How does a nanobody grip a surface where charged side chains, exposed backbone and small hydrophobic patches lie side by side? It has to cover the nonpolar parts without stranding polar groups away from water. That is the problem posed by this site, made of loops and a little helix, on a blue (type 1) copper domain-containing protein from Thermoleophilia.

Target sequence: MAGTAVAALAVAGCGGGDDDDGGTNTSSSAPAGGAGARLSLRADPDGELRYDKKGLEAKAGSVTIVMANPAPLSHDVSIEGSGVDKHGEVVGQGGTSRVSADLKPGTYTFYCSVPGHREAGMQGTLTVK

Starting nanobody (VHH): QVQLVESGGGSVQAGGSLRLSCAASGTTSSLKGIGWFRQAPGKEREGVAALLVIINYGYYADSVKGRFTVSLDNAKNTVYLQMNSLKPEDTALYYCAARETPEGRILKLEGVDYWGQGTQVTVSA

Predicted structure:
Amino acid sequence: MAGTAVAALAVAGCGGGDDDDGGTNTSSSAPAGGAGARLSLRADPDGELRYDKKGLEAKAGSVTIVMANPAPLSHDVSIEGSGVDKHGEVVGQGGTSRVSADLKPGTYTFYCSVPGHREAGMQGTLTVK
Amino acid sequence: QVQLVESGGGSVQAGGSLRLSCAASGTTSSLKGIGWFRQAPGKEREGVAALLVIINYGYYADSVKGRFTVSLDNAKNTVYLQMNSLKPEDTALYYCAARETPEGRILKLEGVDYWGQGTQVTVSA
Repeated sequence: MAGTAVAALAVAGCGGGDDDDGGTNTSSSAPAGGAGARLSLRADPDGELRYDKKGLEAKAGSVTIVMANPAPLSHDVSIEGSGVDKHGEVVGQGGTSRVSADLKPGTYTFYCSVPGHREAGMQGTLTVK
Repeated sequence: QVQLVESGGGSVQAGGSLRLSCAASGTTSSLKGIGWFRQAPGKEREGVAALLVIINYGYYADSVKGRFTVSLDNAKNTVYLQMNSLKPEDTALYYCAARETPEGRILKLEGVDYWGQGTQVTVSA
């Protein structure tokens, strides 16, 4: 029996290598390549529990809210509504909180998830068309 | 309805301290902010210090920052203004003020829903 099925094809690195031309699959942390709406938001610099905007608008698809925090209090930006529940990172003074979601047309709420802040009025409406 | 009653005013020499009290009664659970405004002779009433109730956080006018502290005793429904390092320019009639609305700036007059009668603070050189 000629067990000389020479695996000498020793296709070194036969792994992933079912001959993907890209070499290794990109298991990269590279961001999704699509451009989405990026919306700017800022916490009140004097530390009052509010954003600088009560409304935001975006087209349907990938939406990112970027919230700068100049305030001496911790804040985030979060999105909820229509089955969406996404939270950005809570950040202190000088930080930036980001939240992203894939959104269908509709009305969503953006708000600060730090306890007490939404209840004090730190929220607004995100309209997606 | 909310009633506010101030106490603790008086005369002190510059560098001294006073503590003002404001007892709140009535439907106090509706309040979003409570604090202190003052009016010196010939001047407009101005915000001094106020507390955002839900997070127990104090806001201060620049002229008093570092010298005054606002605080709340929930058990007594009483807000305090601790005034240290007093200056003659702190002489004024001090009013307790409260708001039910989240709109507007906490140290601006436009948002105030309830006023106390005022208590006099006099600081001599």

Every complex described here is a computed model, and every binding outcome is a prediction drawn from it, not a measurement. Residues are numbered sequentially along each chain, not by an antibody scheme. Each mutant is made from the best design so far, the incumbent, and is compared with it.

## I54M and Y59I

What happens when the binder's CDR2 takes I54M and Y59I together?

Result: The mutant is a poorer predicted binder than the starting design, which stays the incumbent. Originally, I54 rests against target G116 and E119, while Y59 lies along target G47 and E48 and hydrogen-bonds to the G47 backbone. The mutant cannot be placed reliably on the target. Losing the tyrosine's ring and hydroxyl may be the cause, but the methionine could share the blame.

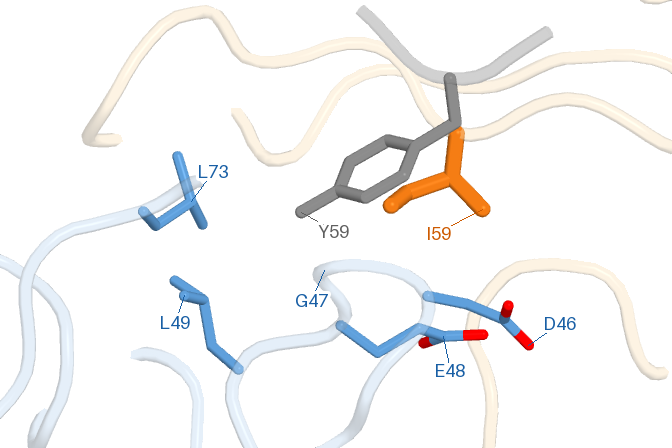
Y59I near target D46, G47, E48, L49 and L73, with the old side chain gray, the new one orange and the target's residues blue. Dashes in these pictures mark polar contacts in a single prediction; some don't hold up in repeat predictions, and the text doesn't count them.

## R105T

How does a short, neutral side chain fare in CDR3, with R105T?

Result: It makes a far poorer predicted binder and is dropped. R105 forms salt bridges with target D44 and D46 and leans on E48, although the target's positive R50 is close by. With threonine, no dependable binding mode emerges, probably because it has neither the charge nor the reach to engage this acidic loop.

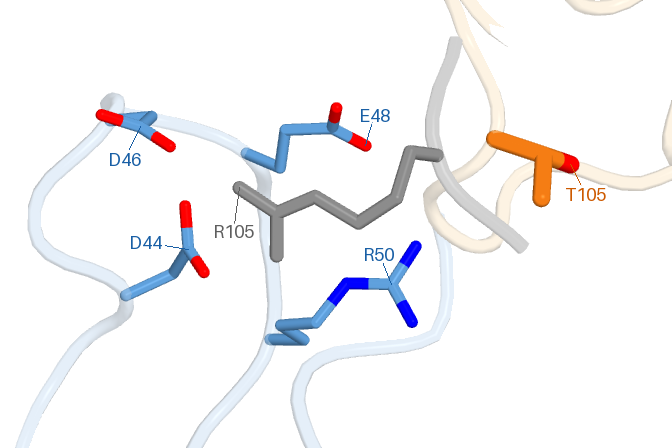
R105T, laid onto the earlier design's pose, with target D44, D46, E48 and R50.

## E103K

What does reversing a CDR3 charge with E103K do?

Result: This mutant is a better predicted binder and becomes the incumbent. E103 has a salt bridge with target K54, whereas K103 finds no lasting partner, so these contacts do not explain the gain. One possibility is that a more positive CDR3 suits the site's acidic residues enough to outweigh the lost pairing.

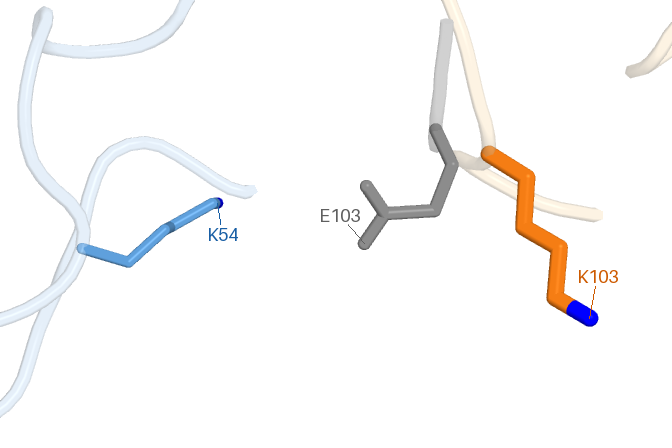
E103K with target K54.

## I55L and Y57W

How does CDR2 respond to an isomer and a larger ring, I55L with Y57W?

Result: A far poorer predicted binder comes out, and neither mutation is kept. In the incumbent, I55 sits against target L49 and Y57 against target L73. Both replacements are hydrophobic, yet the mutant has no trustworthy placement. This suggests that shape matters beside these leucines, though the effects of the two mutations cannot be separated.

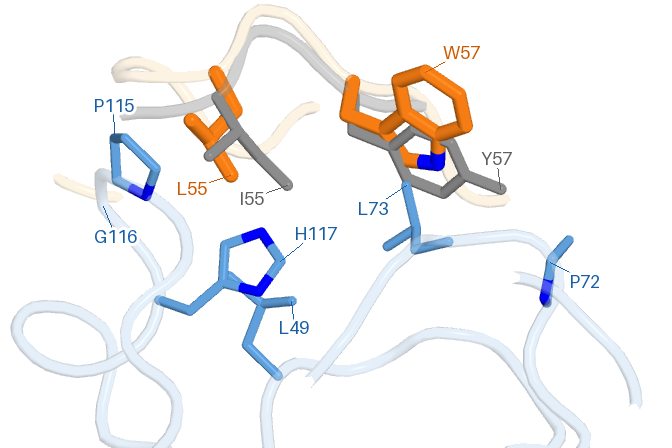
I55L and Y57W, laid onto the earlier design's pose, with target L49, P72, L73, P115, G116 and H117.

## G33R and I106F

What follows from combining G33R in CDR1 with I106F in CDR3?

Result: The pair gives a better predicted binder, and both are carried forward. G33 has no stable contact, and R33 only grazes target A120. F106 retains the backbone hydrogen bond that I106 makes to target E48, but packs against L49 instead of E48.

The nanobody also shifts on the target. Binder Y57 gains a hydrogen bond to the target's G47 backbone and contact with L49, and binder P102 meets target E119. Meanwhile, binder L52 and I55 leave L49, and I54 leaves target G116. Aromatic rings may cover L49 better than the aliphatic side chains do, but neither mutation can be credited alone.

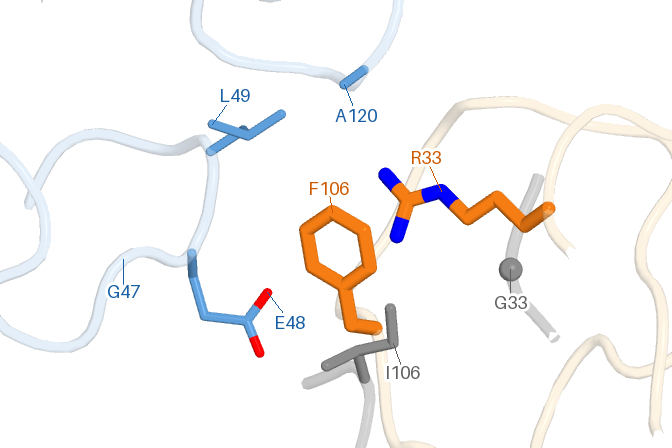
I106F and G33R with target G47, E48, L49 and A120.

## V112Y

Does exchanging valine for tyrosine in CDR3, V112Y, make a difference?

Result: The mutant is a better predicted binder and takes over as incumbent. Neither residue holds a contact with the target, but binder F106 now packs against target E48 as well as L49. The effect is presumably indirect, perhaps through the way the larger ring supports CDR3.

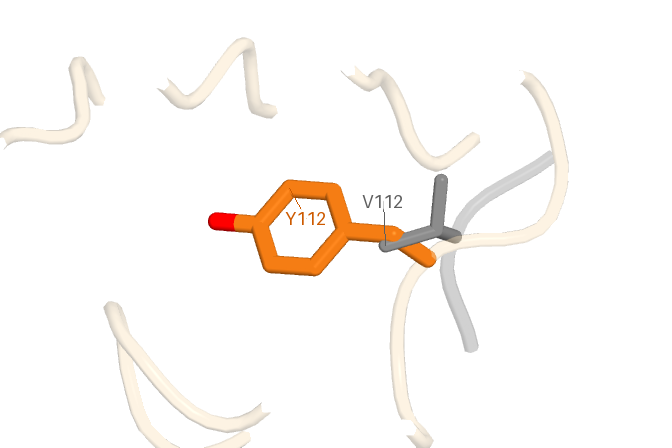
V112Y, with no target residue close enough to draw.

## L31I

What comes of moving a side-chain branch in CDR1 with L31I?

Result: Predicted binding is about the same, so the incumbent stays. Neither isomer engages the target steadily, which may be why the swap matters so little.

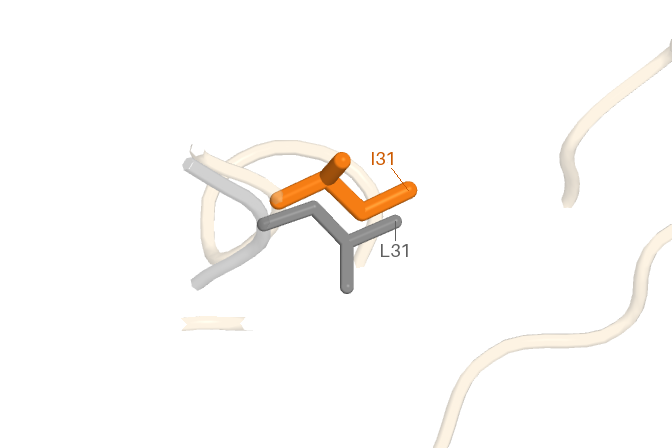
L31I, with no target residue near enough to show.

## L31I and I34L

What if L31I is paired with another CDR1 mutation, I34L?

Result: The double mutant is a comparable predicted binder and is not adopted. Both positions lack persistent target contacts before and after, and the nanobody appears to tolerate either branching pattern.

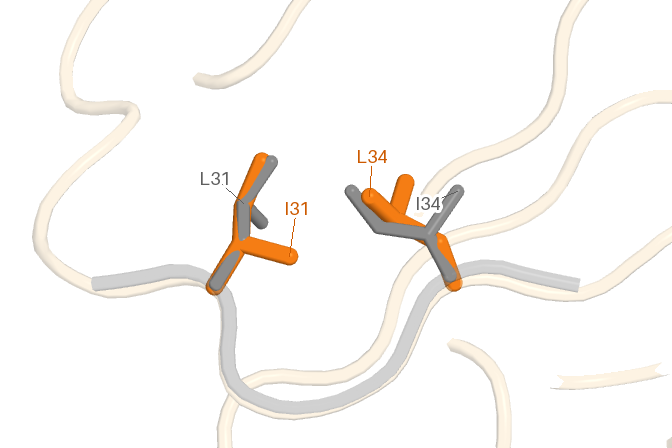
L31I and I34L, with no target residue within drawing range.

## V53L

How does a slightly longer side chain in CDR2, V53L, affect the design?

Result: It is neither a better nor a poorer predicted binder, and V53 remains. Valine and leucine alike make no regular contact with the target, so the extra carbon seems to have no target surface to bury.

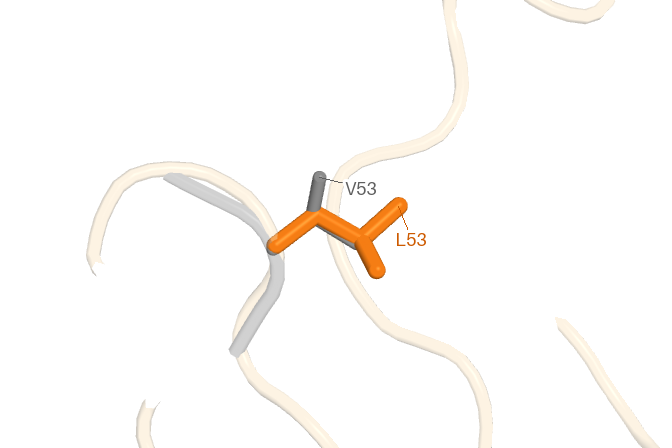
V53L, with no target residue close enough to appear.

## E100K

What does the charge reversal E100K do in CDR3?

Result: Predicted binding is essentially unchanged, and E100 is retained. Neither glutamate nor lysine has a steady partner on the target. Set beside E103K, this suggests that added positive charge is not enough in itself, and that its location matters.

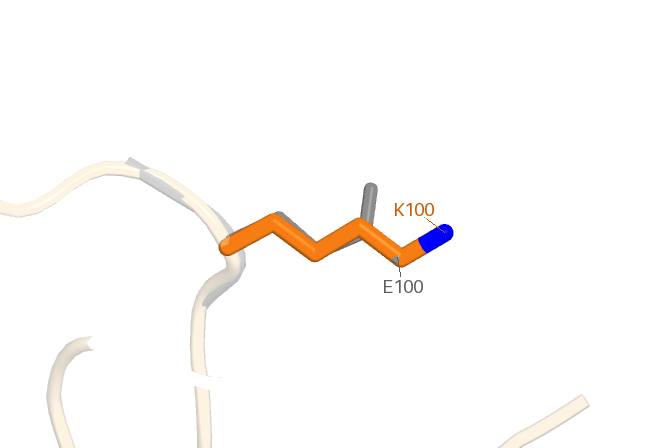
E100K, with no target residue near enough to draw.

## K103R

How does arginine compare with lysine in the CDR3 mutant K103R?

Result: Arginine makes a poorer predicted binder, so lysine stays. In the present incumbent, K103 rests against target A120. R103 keeps that contact and extends to G121, so touching more of the target is no guarantee of improvement. As the charge is the same, the broad guanidinium group may fit less well or cost more to strip of water, but the contacts do not settle this.

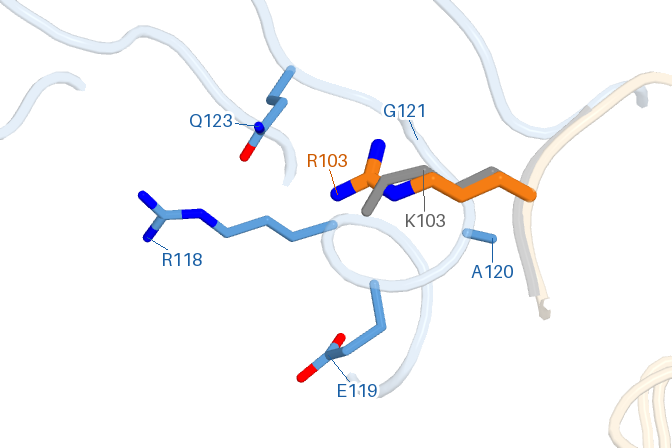
K103R with target R118, E119, A120, G121 and Q123.

## I34L

What does I34L in CDR1 do on its own?

Result: Mutant and incumbent are about level as predicted binders, and I34 is kept. Neither side chain has a sustained target contact. Since L31I is also neutral alone, the earlier double mutant is unlikely to conceal opposing effects.

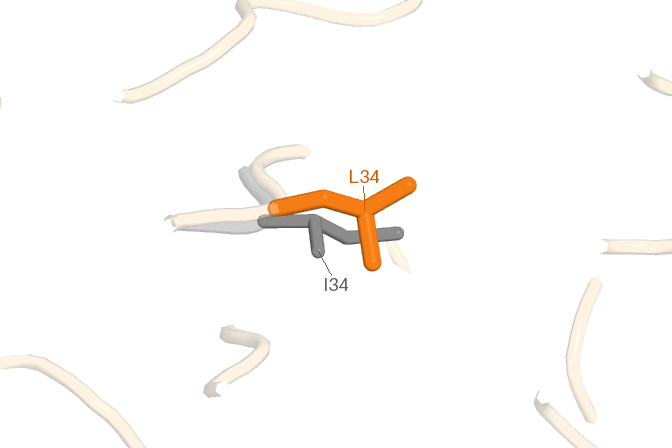
I34L, with no target residue close enough to show.

## P102R

What happens when a CDR3 proline gives way to arginine, P102R?

Result: The mutant is a much poorer predicted binder and is set aside. P102 nestles against target E119, while the arginine version finds no convincing position on the target. Proline restricts the backbone and offers a compact nonpolar surface, so a long, flexible replacement may disturb both loop shape and fit, even with a glutamate nearby.

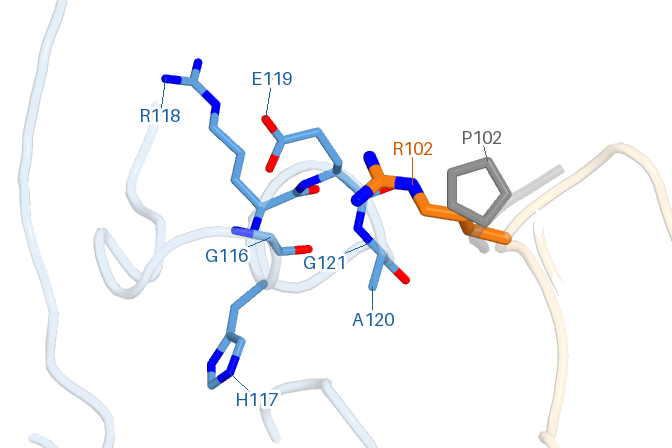
P102R, laid onto the earlier design's pose, with target G116, H117, R118, E119, A120 and G121.

## G58A

Does adding a methyl group to CDR2 with G58A change anything?

Result: Predicted binding hardly moves, and the incumbent stands. Although it lies between the binder's interface tyrosines Y57 and Y59, position 58 has no consistent target contact as glycine or alanine. The backbone apparently does not need glycine's flexibility here.

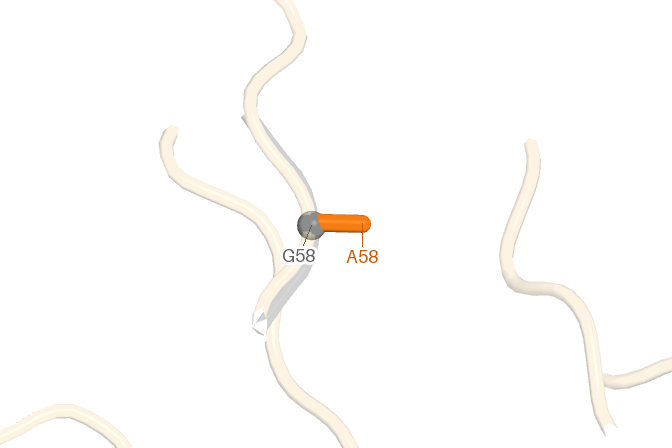
G58A, with no target residue within drawing range.

## Y57N

How does CDR2 fare with a small amide in place of a ring, Y57N?

Result: This is a far poorer predicted binder, and Y57 stays. The tyrosine hydrogen-bonds to the target's G47 backbone while lying against L49 and L73. With asparagine, the complex cannot be modelled with confidence. An amide can form hydrogen bonds, but it is probably too short and polar to span these leucines. Bulk alone may not suffice either, given the earlier tryptophan mutant, although that one also carries I55L.

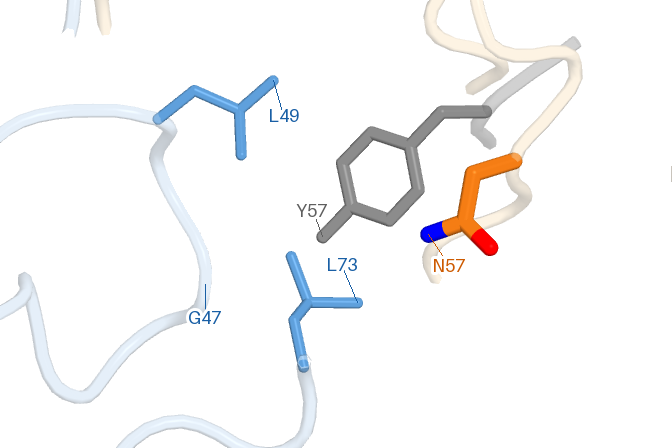
Y57N with target G47, L49 and L73.

## The overall best

Which design comes out ahead?

The nanobody carrying G33R, E103K, I106F and V112Y is a far better predicted binder than the starting design, though confidence in its modelled interface is only moderate.

Final sequence: QVQLVESGGGSVQAGGSLRLSCAASGTTSSLKRIGWFRQAPGKEREGVAALLVIINYGYYADSVKGRFTVSLDNAKNTVYLQMNSLKPEDTALYYCAARETPKGRFLKLEGYDYWGQGTQVTVSA

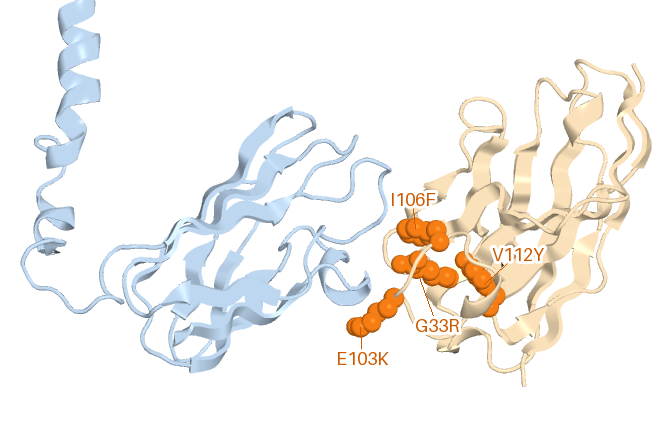
The whole final complex, with the target pale blue, the binder pale orange and the side chains that differ from the start as orange spheres.

What does this target want from a binder?

The predictions favor aromatic side chains around the target's G47 to L49 loop, together with hydrogen bonds involving backbone groups. Binder Y57 bonds to G47 and covers L49 and L73, Y59 lies along G47 and E48, and F106 covers E48 and L49 while bonding to E48 through its own backbone.

In CDR3, they also favor a compact proline at 102 against target E119, lysine over glutamate or arginine at 103 beside target A120, and a long, positive arginine at 105. In the final model R105 lies against target E48 and R50 without its initial salt bridges, so its reach may count as well as its charge. Tyrosine at 112 appears to help indirectly, while the separate contributions of R33 and F106 remain unknown.

The changes to avoid, by these predictions, are small polar residues at 57 or 105, arginine at 102 or 103, and the paired CDR2 mutations that replace either tyrosine. Conservative swaps at 31, 34, 53 and 58, like charge reversal at 100, leave predicted binding much as it is.